# A nanobody against the DjlA N-terminal domain-containing protein of Vibrio

The target was a co-chaperone DjlA N-terminal domain-containing protein from Vibrio, possibly a single domain of it.

Target sequence: MKMENNYLTEVFTTKRSKENLVHALAKLAYADNQVDKTEIQIVQEIALQVGLGQEIPSQQEVKEIKILFDNREQEISFFKEAIRLAIVDENYSDIEREFLKSLSESFGWSKEDFSKLEEEQESLHWLKHTQTIELD

Starting nanobody: EVQLVESGGGLVQPGGSLRLSCAASGFLIEDYSMSWVRQAPGKGLEWVSYISRNQGFTNYADSVKGRFTISRDNSKNTLYLQMNSLRAEDTASYYCARHKDWKPPSIVWGQGTLVTVSS

Here is the predicted structure of the unmutated complex.
Amino acid sequence: MKMENNYLTEVFTTKRSKENLVHALAKLAYADNQVDKTEIQIVQEIALQVGLGQEIPSQQEVKEIKILFDNREQEISFFKEAIRLAIVDENYSDIEREFLKSLSESFGWSKEDFSKLEEEQESLHWLKHTQTIELD
Amino acid sequence: EVQLVESGGGLVQPGGSLRLSCAASGFLIEDYSMSWVRQAPGKGLEWVSYISRNQGFTNYADSVKGRFTISRDNSKNTLYLQMNSLRAEDTASYYCARHKDWKPPSIVWGQGTLVTVSS
């Protein structure tokens, strides 16, 4: 059973690794040049959860950030959070998806591994989410 | 024309089994992720099962895990849901859904088939 509030601090154990996570998520939230307040608020909540306070880099500051993680477990956790962030507000753009796909390739992920992770997160979104969708 | 047609619903006693079918036309089911979704009377939609396009990955809601099995037969272009150990709370209309991606407007729905679990 995963503890909902603590798993990120178990994977991102140093201040630098926590900053890498938050900065990468902020860069994703700005990727399509349309700042979504819901996505920014979620990134701020993650920053608080990992102990960095609510201040995140500005849109200008993220342009210079290089996204790097210490190991595969951090990469997986980042992509899980990034995909969840993008899906939750239903504004996941093709720009954001291509950003994540390109990033996974730069980390040496196969296209199959990234696609599997996307499909797992999609399934979790639908299986754990109750939506009011009119079928008529 | 893209179309999904469900069948196999009906009245069944608690503990019984049913197999639902979803016949697809106008597209190949192997090219899409697919789901079974149910709606109990007066309730919202609950996704009960998901299968990826590459058959290597399936997933289930906790409420049905171990009792329901999603599968597909690409040669018949048909999706299935095997439902075992049925309970009264499984009573719902069951819908087949085709995903293009995770955005709701991209989902293609069938018309549903009613499952009633009652003594």

The starting design lay along an acidic helical stretch of the target. From CDR2, Y50 hydrogen-bonded to target E122 and R53 formed a salt bridge with target E119. In CDR3, W102 rested against target I87, Y92, R97, E118 and E122, while framework residues covered the target's hydrophobic W126, L127, I133 and L135. Numbering runs sequentially along each chain and follows no antibody scheme.

All structures and effects on binding described here were computed, not measured.

## Round 1: K100→H

The CDR3 mutation K100→H ranked worse than the starting design. The lysine had no steady contact with the target, and the variant could not be placed reliably, so the contacts offered no explanation.

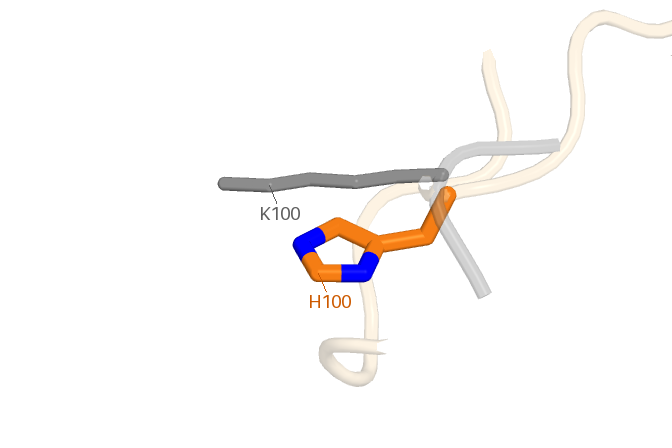
K100→H laid onto the earlier pose, with the old side chain gray and the new one orange; target residues, blue in other close-ups, are too distant to appear. These views use one predicted model apiece and draw its polar contacts as dashes; the text counts only contacts that most of the models share.

## Round 2: Y50→L

With Y50→L in CDR2, the modelled interaction got weaker. The tyrosine had hydrogen-bonded to target E122 and lain against E122 and S123, whereas the variant had no dependable pose. Leucine lacks both the hydroxyl and the flat ring, and either loss may have mattered.

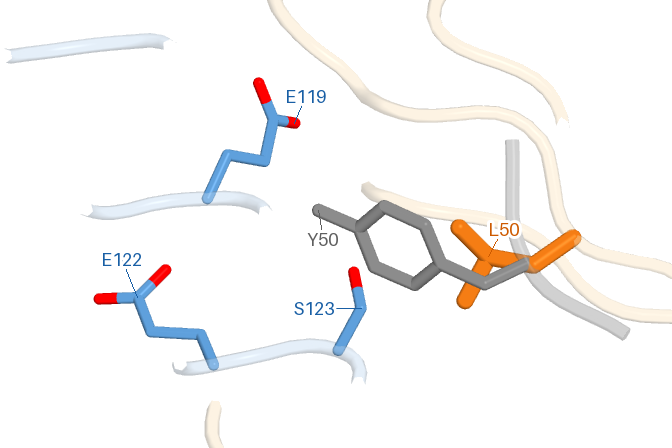
Y50→L beside target E119, E122 and S123.

## Round 3: W102→F

W102→F in CDR3 ranked better and gave the new working design. Phenylalanine kept the contacts with target I87, Y92, E118 and E122 but no longer touched R97. Binder D101 gained a salt bridge to that arginine, and binder K103 another to target D94, although framework W109 left target L135. The smaller ring may have let the loop settle more favorably.

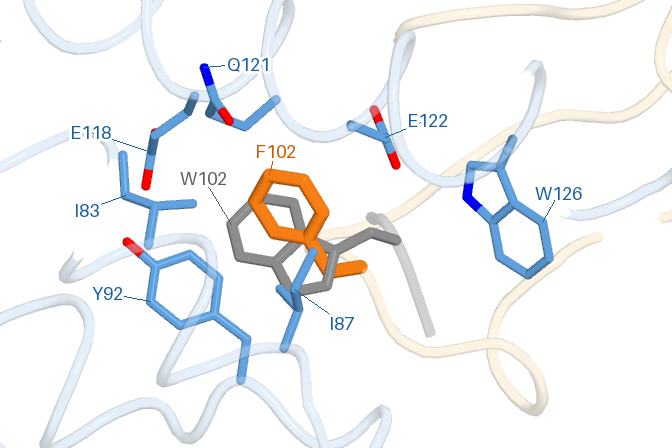
W102→F among target I83, I87, Y92, E118, Q121, E122 and W126.

## Round 4: S33→T

S33→T in CDR1 made the modelled interaction far weaker. The serine had hydrogen-bonded to target E119, and no reliable placement emerged with threonine. Since threonine retains a hydroxyl, the likely difficulty was a lack of room for its extra methyl group.

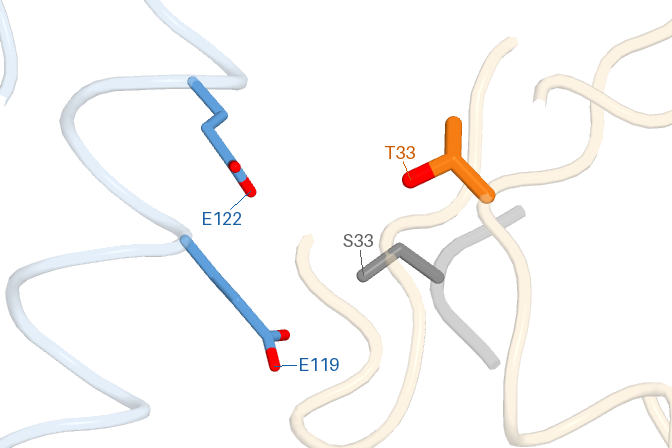
S33→T near target E119 and E122.

## Round 5: G56→Y/D101→F

The pair G56→Y/D101→F, in CDR2 and CDR3 respectively, ranked better and was carried forward. Where glycine had made no steady contact, Y56 lay against target K116 and E119. F101 gave up the aspartate's salt bridge to target R97 and packed against Y92, R97, E118 and E122. Aromatic rings can rest on the aliphatic stems of charged side chains, which may explain their fit on so polar a surface.

The pose also shifted: binder Y50 moved from target E122 to W126, and binder R53 gained a salt bridge to target E118. Neither mutation could be credited alone.

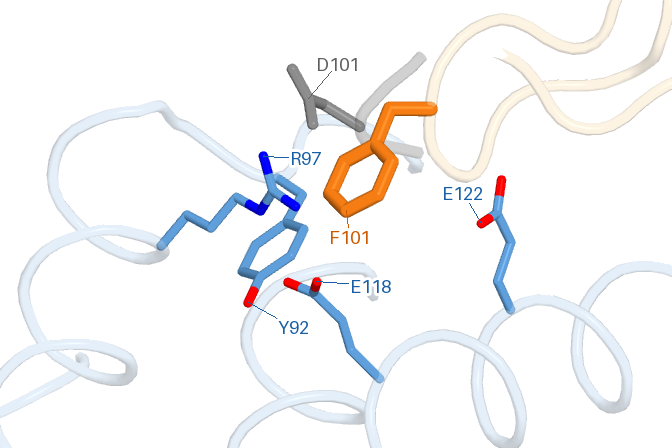
D101→F with target Y92, R97, E118 and E122.

## Round 6: P105→R

The modelled interaction got stronger with P105→R in CDR3, which joined the working design. Proline had touched target W126, whereas arginine reached I133. Binder P104 now met target H125 and W126, and binder H99 hydrogen-bonded to W126, while binder W47 and N59 lost contact with target L127. The arginine formed no salt bridge, so the benefit may have come from its reach and a rearranged loop.

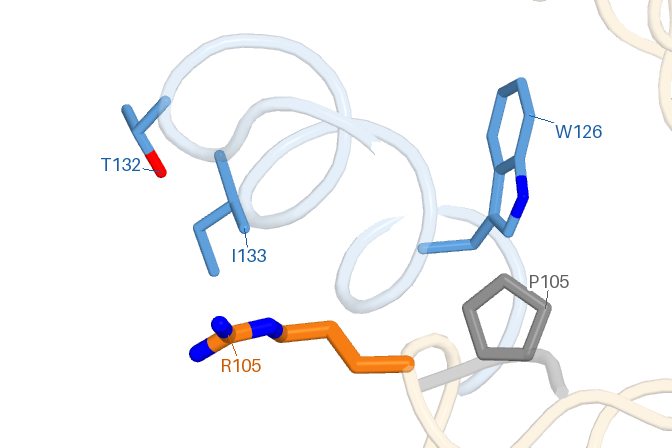
P105→R alongside target W126, T132 and I133.

## Round 7: F57→V

F57→V in CDR2 ranked far worse than the working design. The ring had spanned target K116, E119 and E120, but valine reached only the glutamates. The pose shifted, and binder R53 lost its salt bridge to target E118. The larger side chain probably helped hold CDR2 in register on the helix.

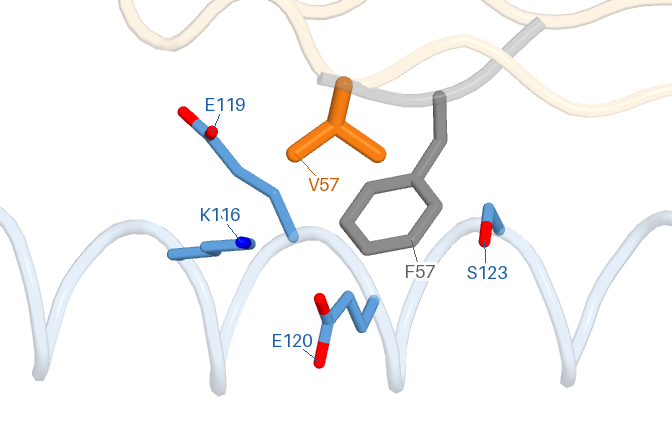
F57→V facing target K116, E119, E120 and S123.

## Round 8: K100→H

Tried again on the current working design, K100→H left the modelled interaction far weaker. Both lysine and histidine only grazed target E122, but binder F102 lost its backbone hydrogen bond to that residue. An indirect effect on the shape of CDR3 would fit both rounds at this position, though the contacts did not establish it.

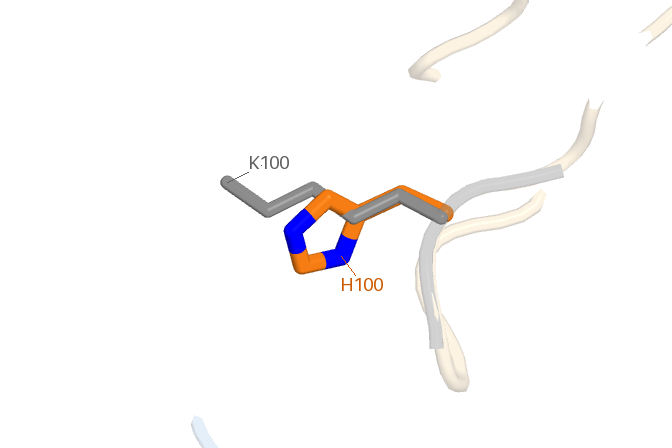
K100→H, with no target residue near enough to be drawn.

## Round 9: S106→F

S106→F in CDR3 ranked worse. Serine had lacked a steady partner, while phenylalanine packed against target W126 and I133 and made a main-chain hydrogen bond with E134. However, binder H99 lost its hydrogen bond to target W126, and binder P104 came away from target H125 and W126. The new contacts apparently displaced more useful ones.

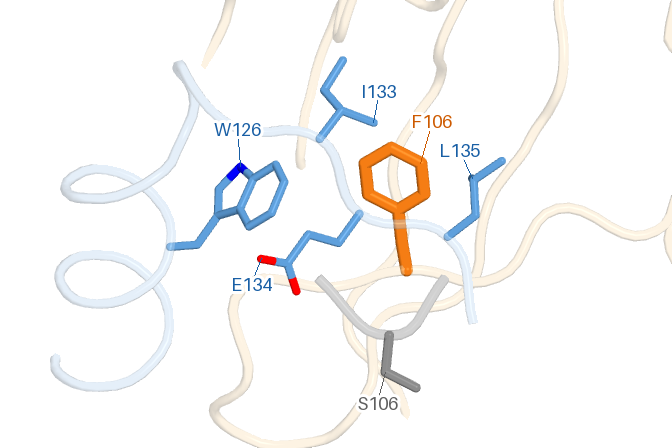
S106→F next to target W126, I133, E134 and L135.

## Round 10: N54→S

N54→S in CDR2 weakened the modelled interaction. Asparagine had hydrogen-bonded to target S115 and E119 and packed against the latter; serine kept only the hydrogen bonds to E119. The salt bridge from binder R53 to target E118 also disappeared. Serine seemed too short to link neighboring turns of the helix as the amide had.

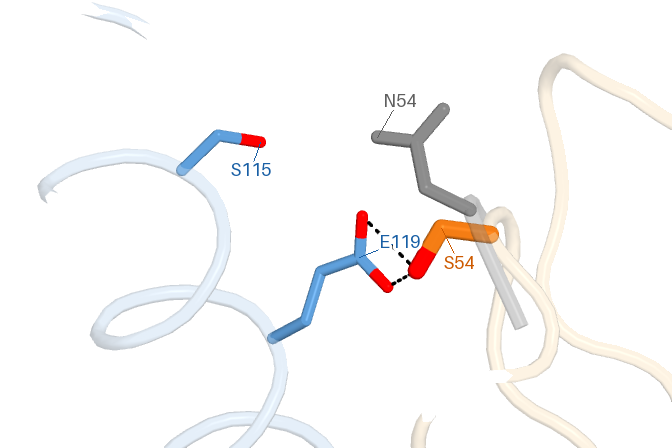
N54→S with target S115 and E119.

## Round 11: F57→P/I107→G

Together, F57→P/I107→G in CDR2 and CDR3 ranked far worse. F57 had covered target K116, E119 and E120, while I107 had no steady contact, and the variant found no convincing pose. Loss of the ring was a plausible cause, given the valine result, but proline and glycine both alter backbone behavior and their effects could not be separated.

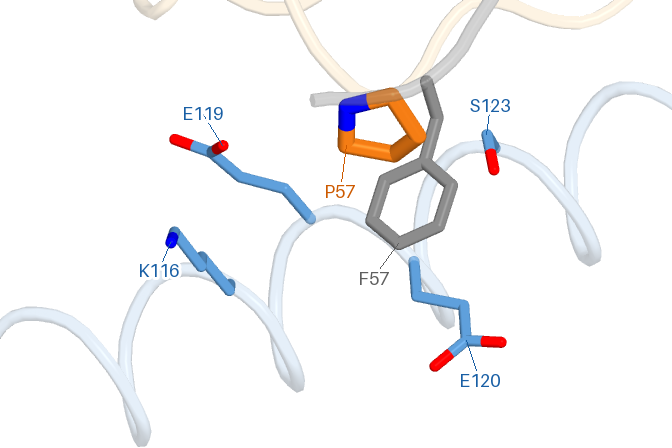
F57→P near target K116, E119, E120 and S123.

## Round 12: S33→R

The modelled interaction became far weaker with S33→R in CDR1. By this stage the serine hydrogen-bonded to target E122; the arginine variant could not be positioned with confidence. Although its charge complemented the acidic helix, arginine, like threonine, was probably too bulky for the site.

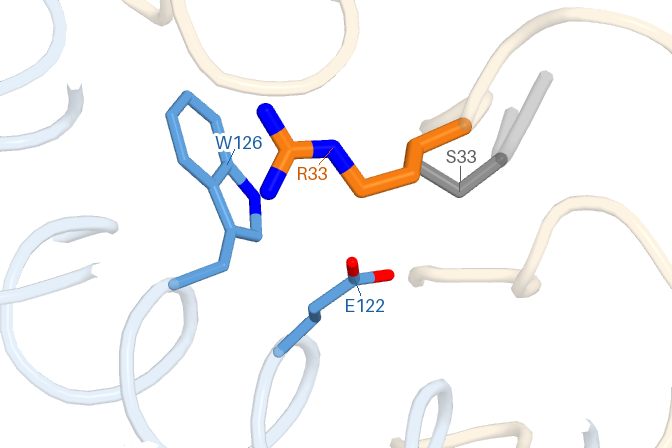
S33→R beside target E122 and W126.

## Round 13: I107→W

I107→W in CDR3 ranked far worse. Isoleucine had made no steady contact in the working design, whereas tryptophan lay against target W126 and I133. Binder N59 and W109 also gained contacts and none was lost, so the contacts did not explain the result.

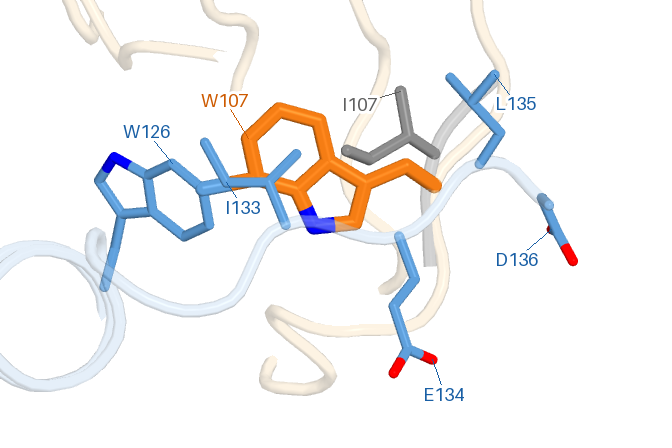
I107→W with target W126, I133, E134, L135 and D136.

## Round 14: R53→E

The CDR2 charge reversal R53→E made the modelled interaction far weaker. Despite lying near the like-charged target R97, the arginine had formed salt bridges with target E118, E119 and E122. Glutamate held no steady contact and the pose shifted, as would be expected if the acidic cluster repelled it.

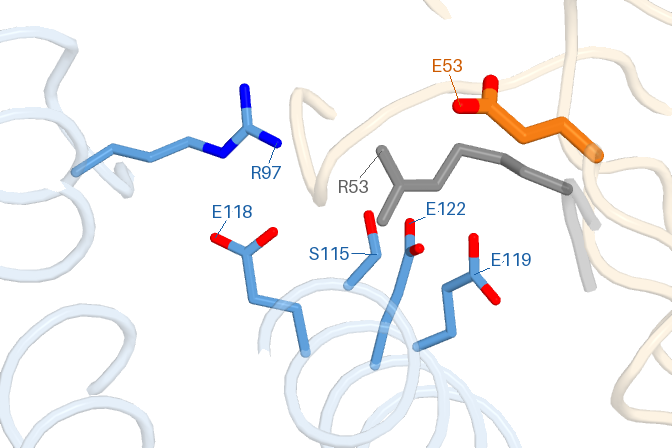
R53→E amid target R97, S115, E118, E119 and E122.

## Round 15: R53→D

R53→D ranked far worse as well. Aspartate could not replace the arginine's salt bridges to the target glutamates, and no trustworthy pose was found. That both acidic side chains fared so badly suggested that charge mattered here.

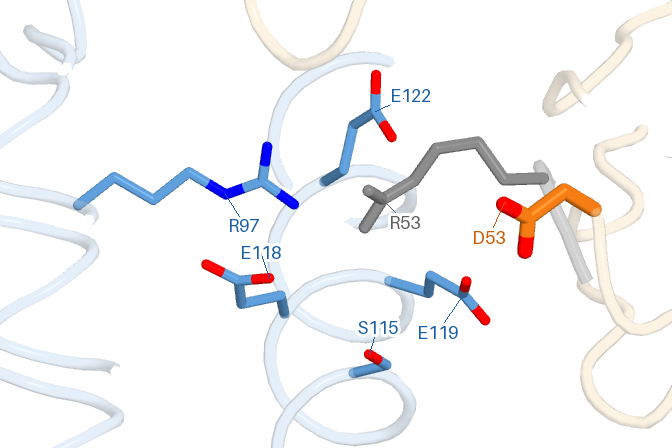
R53→D amid target R97, S115, E118, E119 and E122.

## The final design: G56→Y/D101→F/W102→F/P105→R

The best design was the one reached in round 6. It ranked far better than the start, and its interface was predicted with moderate confidence.

Final nanobody: EVQLVESGGGLVQPGGSLRLSCAASGFLIEDYSMSWVRQAPGKGLEWVSYISRNQYFTNYADSVKGRFTISRDNSKNTLYLQMNSLRAEDTASYYCARHKFFKPRSIVWGQGTLVTVSS

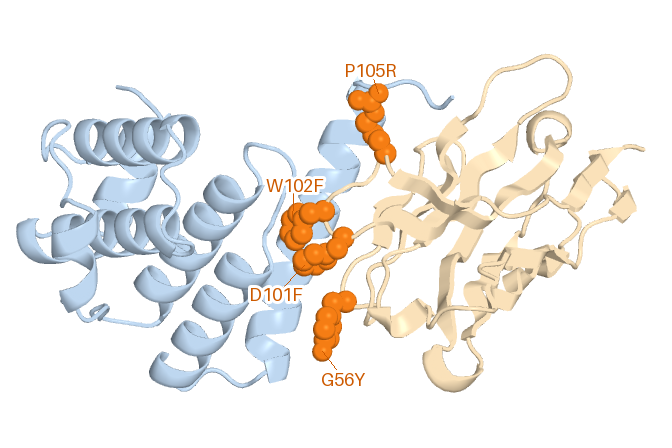
The whole final complex, with the target pale blue, the binder pale orange and the side chains that differ from the start as orange spheres.

## What the predictions favored

At the target's acidic cluster of E118, E119 and E122, the predictions favored a binder with positively charged R53, an amide at N54 that also reached target S115, and a small hydroxyl side chain at S33. Aromatic residues flanked this polar center. Binder Y56 and F57 lay over target K116 and E119, and binder F101 over target Y92 and R97, though Y56 and F101 were only tested together. At binder position 102, near target I83 and I87, phenylalanine was preferred to tryptophan. Farther along, binder W47, Y50, H99 and P104 gathered around target W126, and binder R105 extended to target I133.

The predictions disfavored acidic residues at binder position 53, larger ones at 33, smaller ones at 50, 54 and 57, and histidine in place of K100. They also disfavored phenylalanine at 106 and tryptophan at 107, where added contact with the target came with a weaker modelled interaction.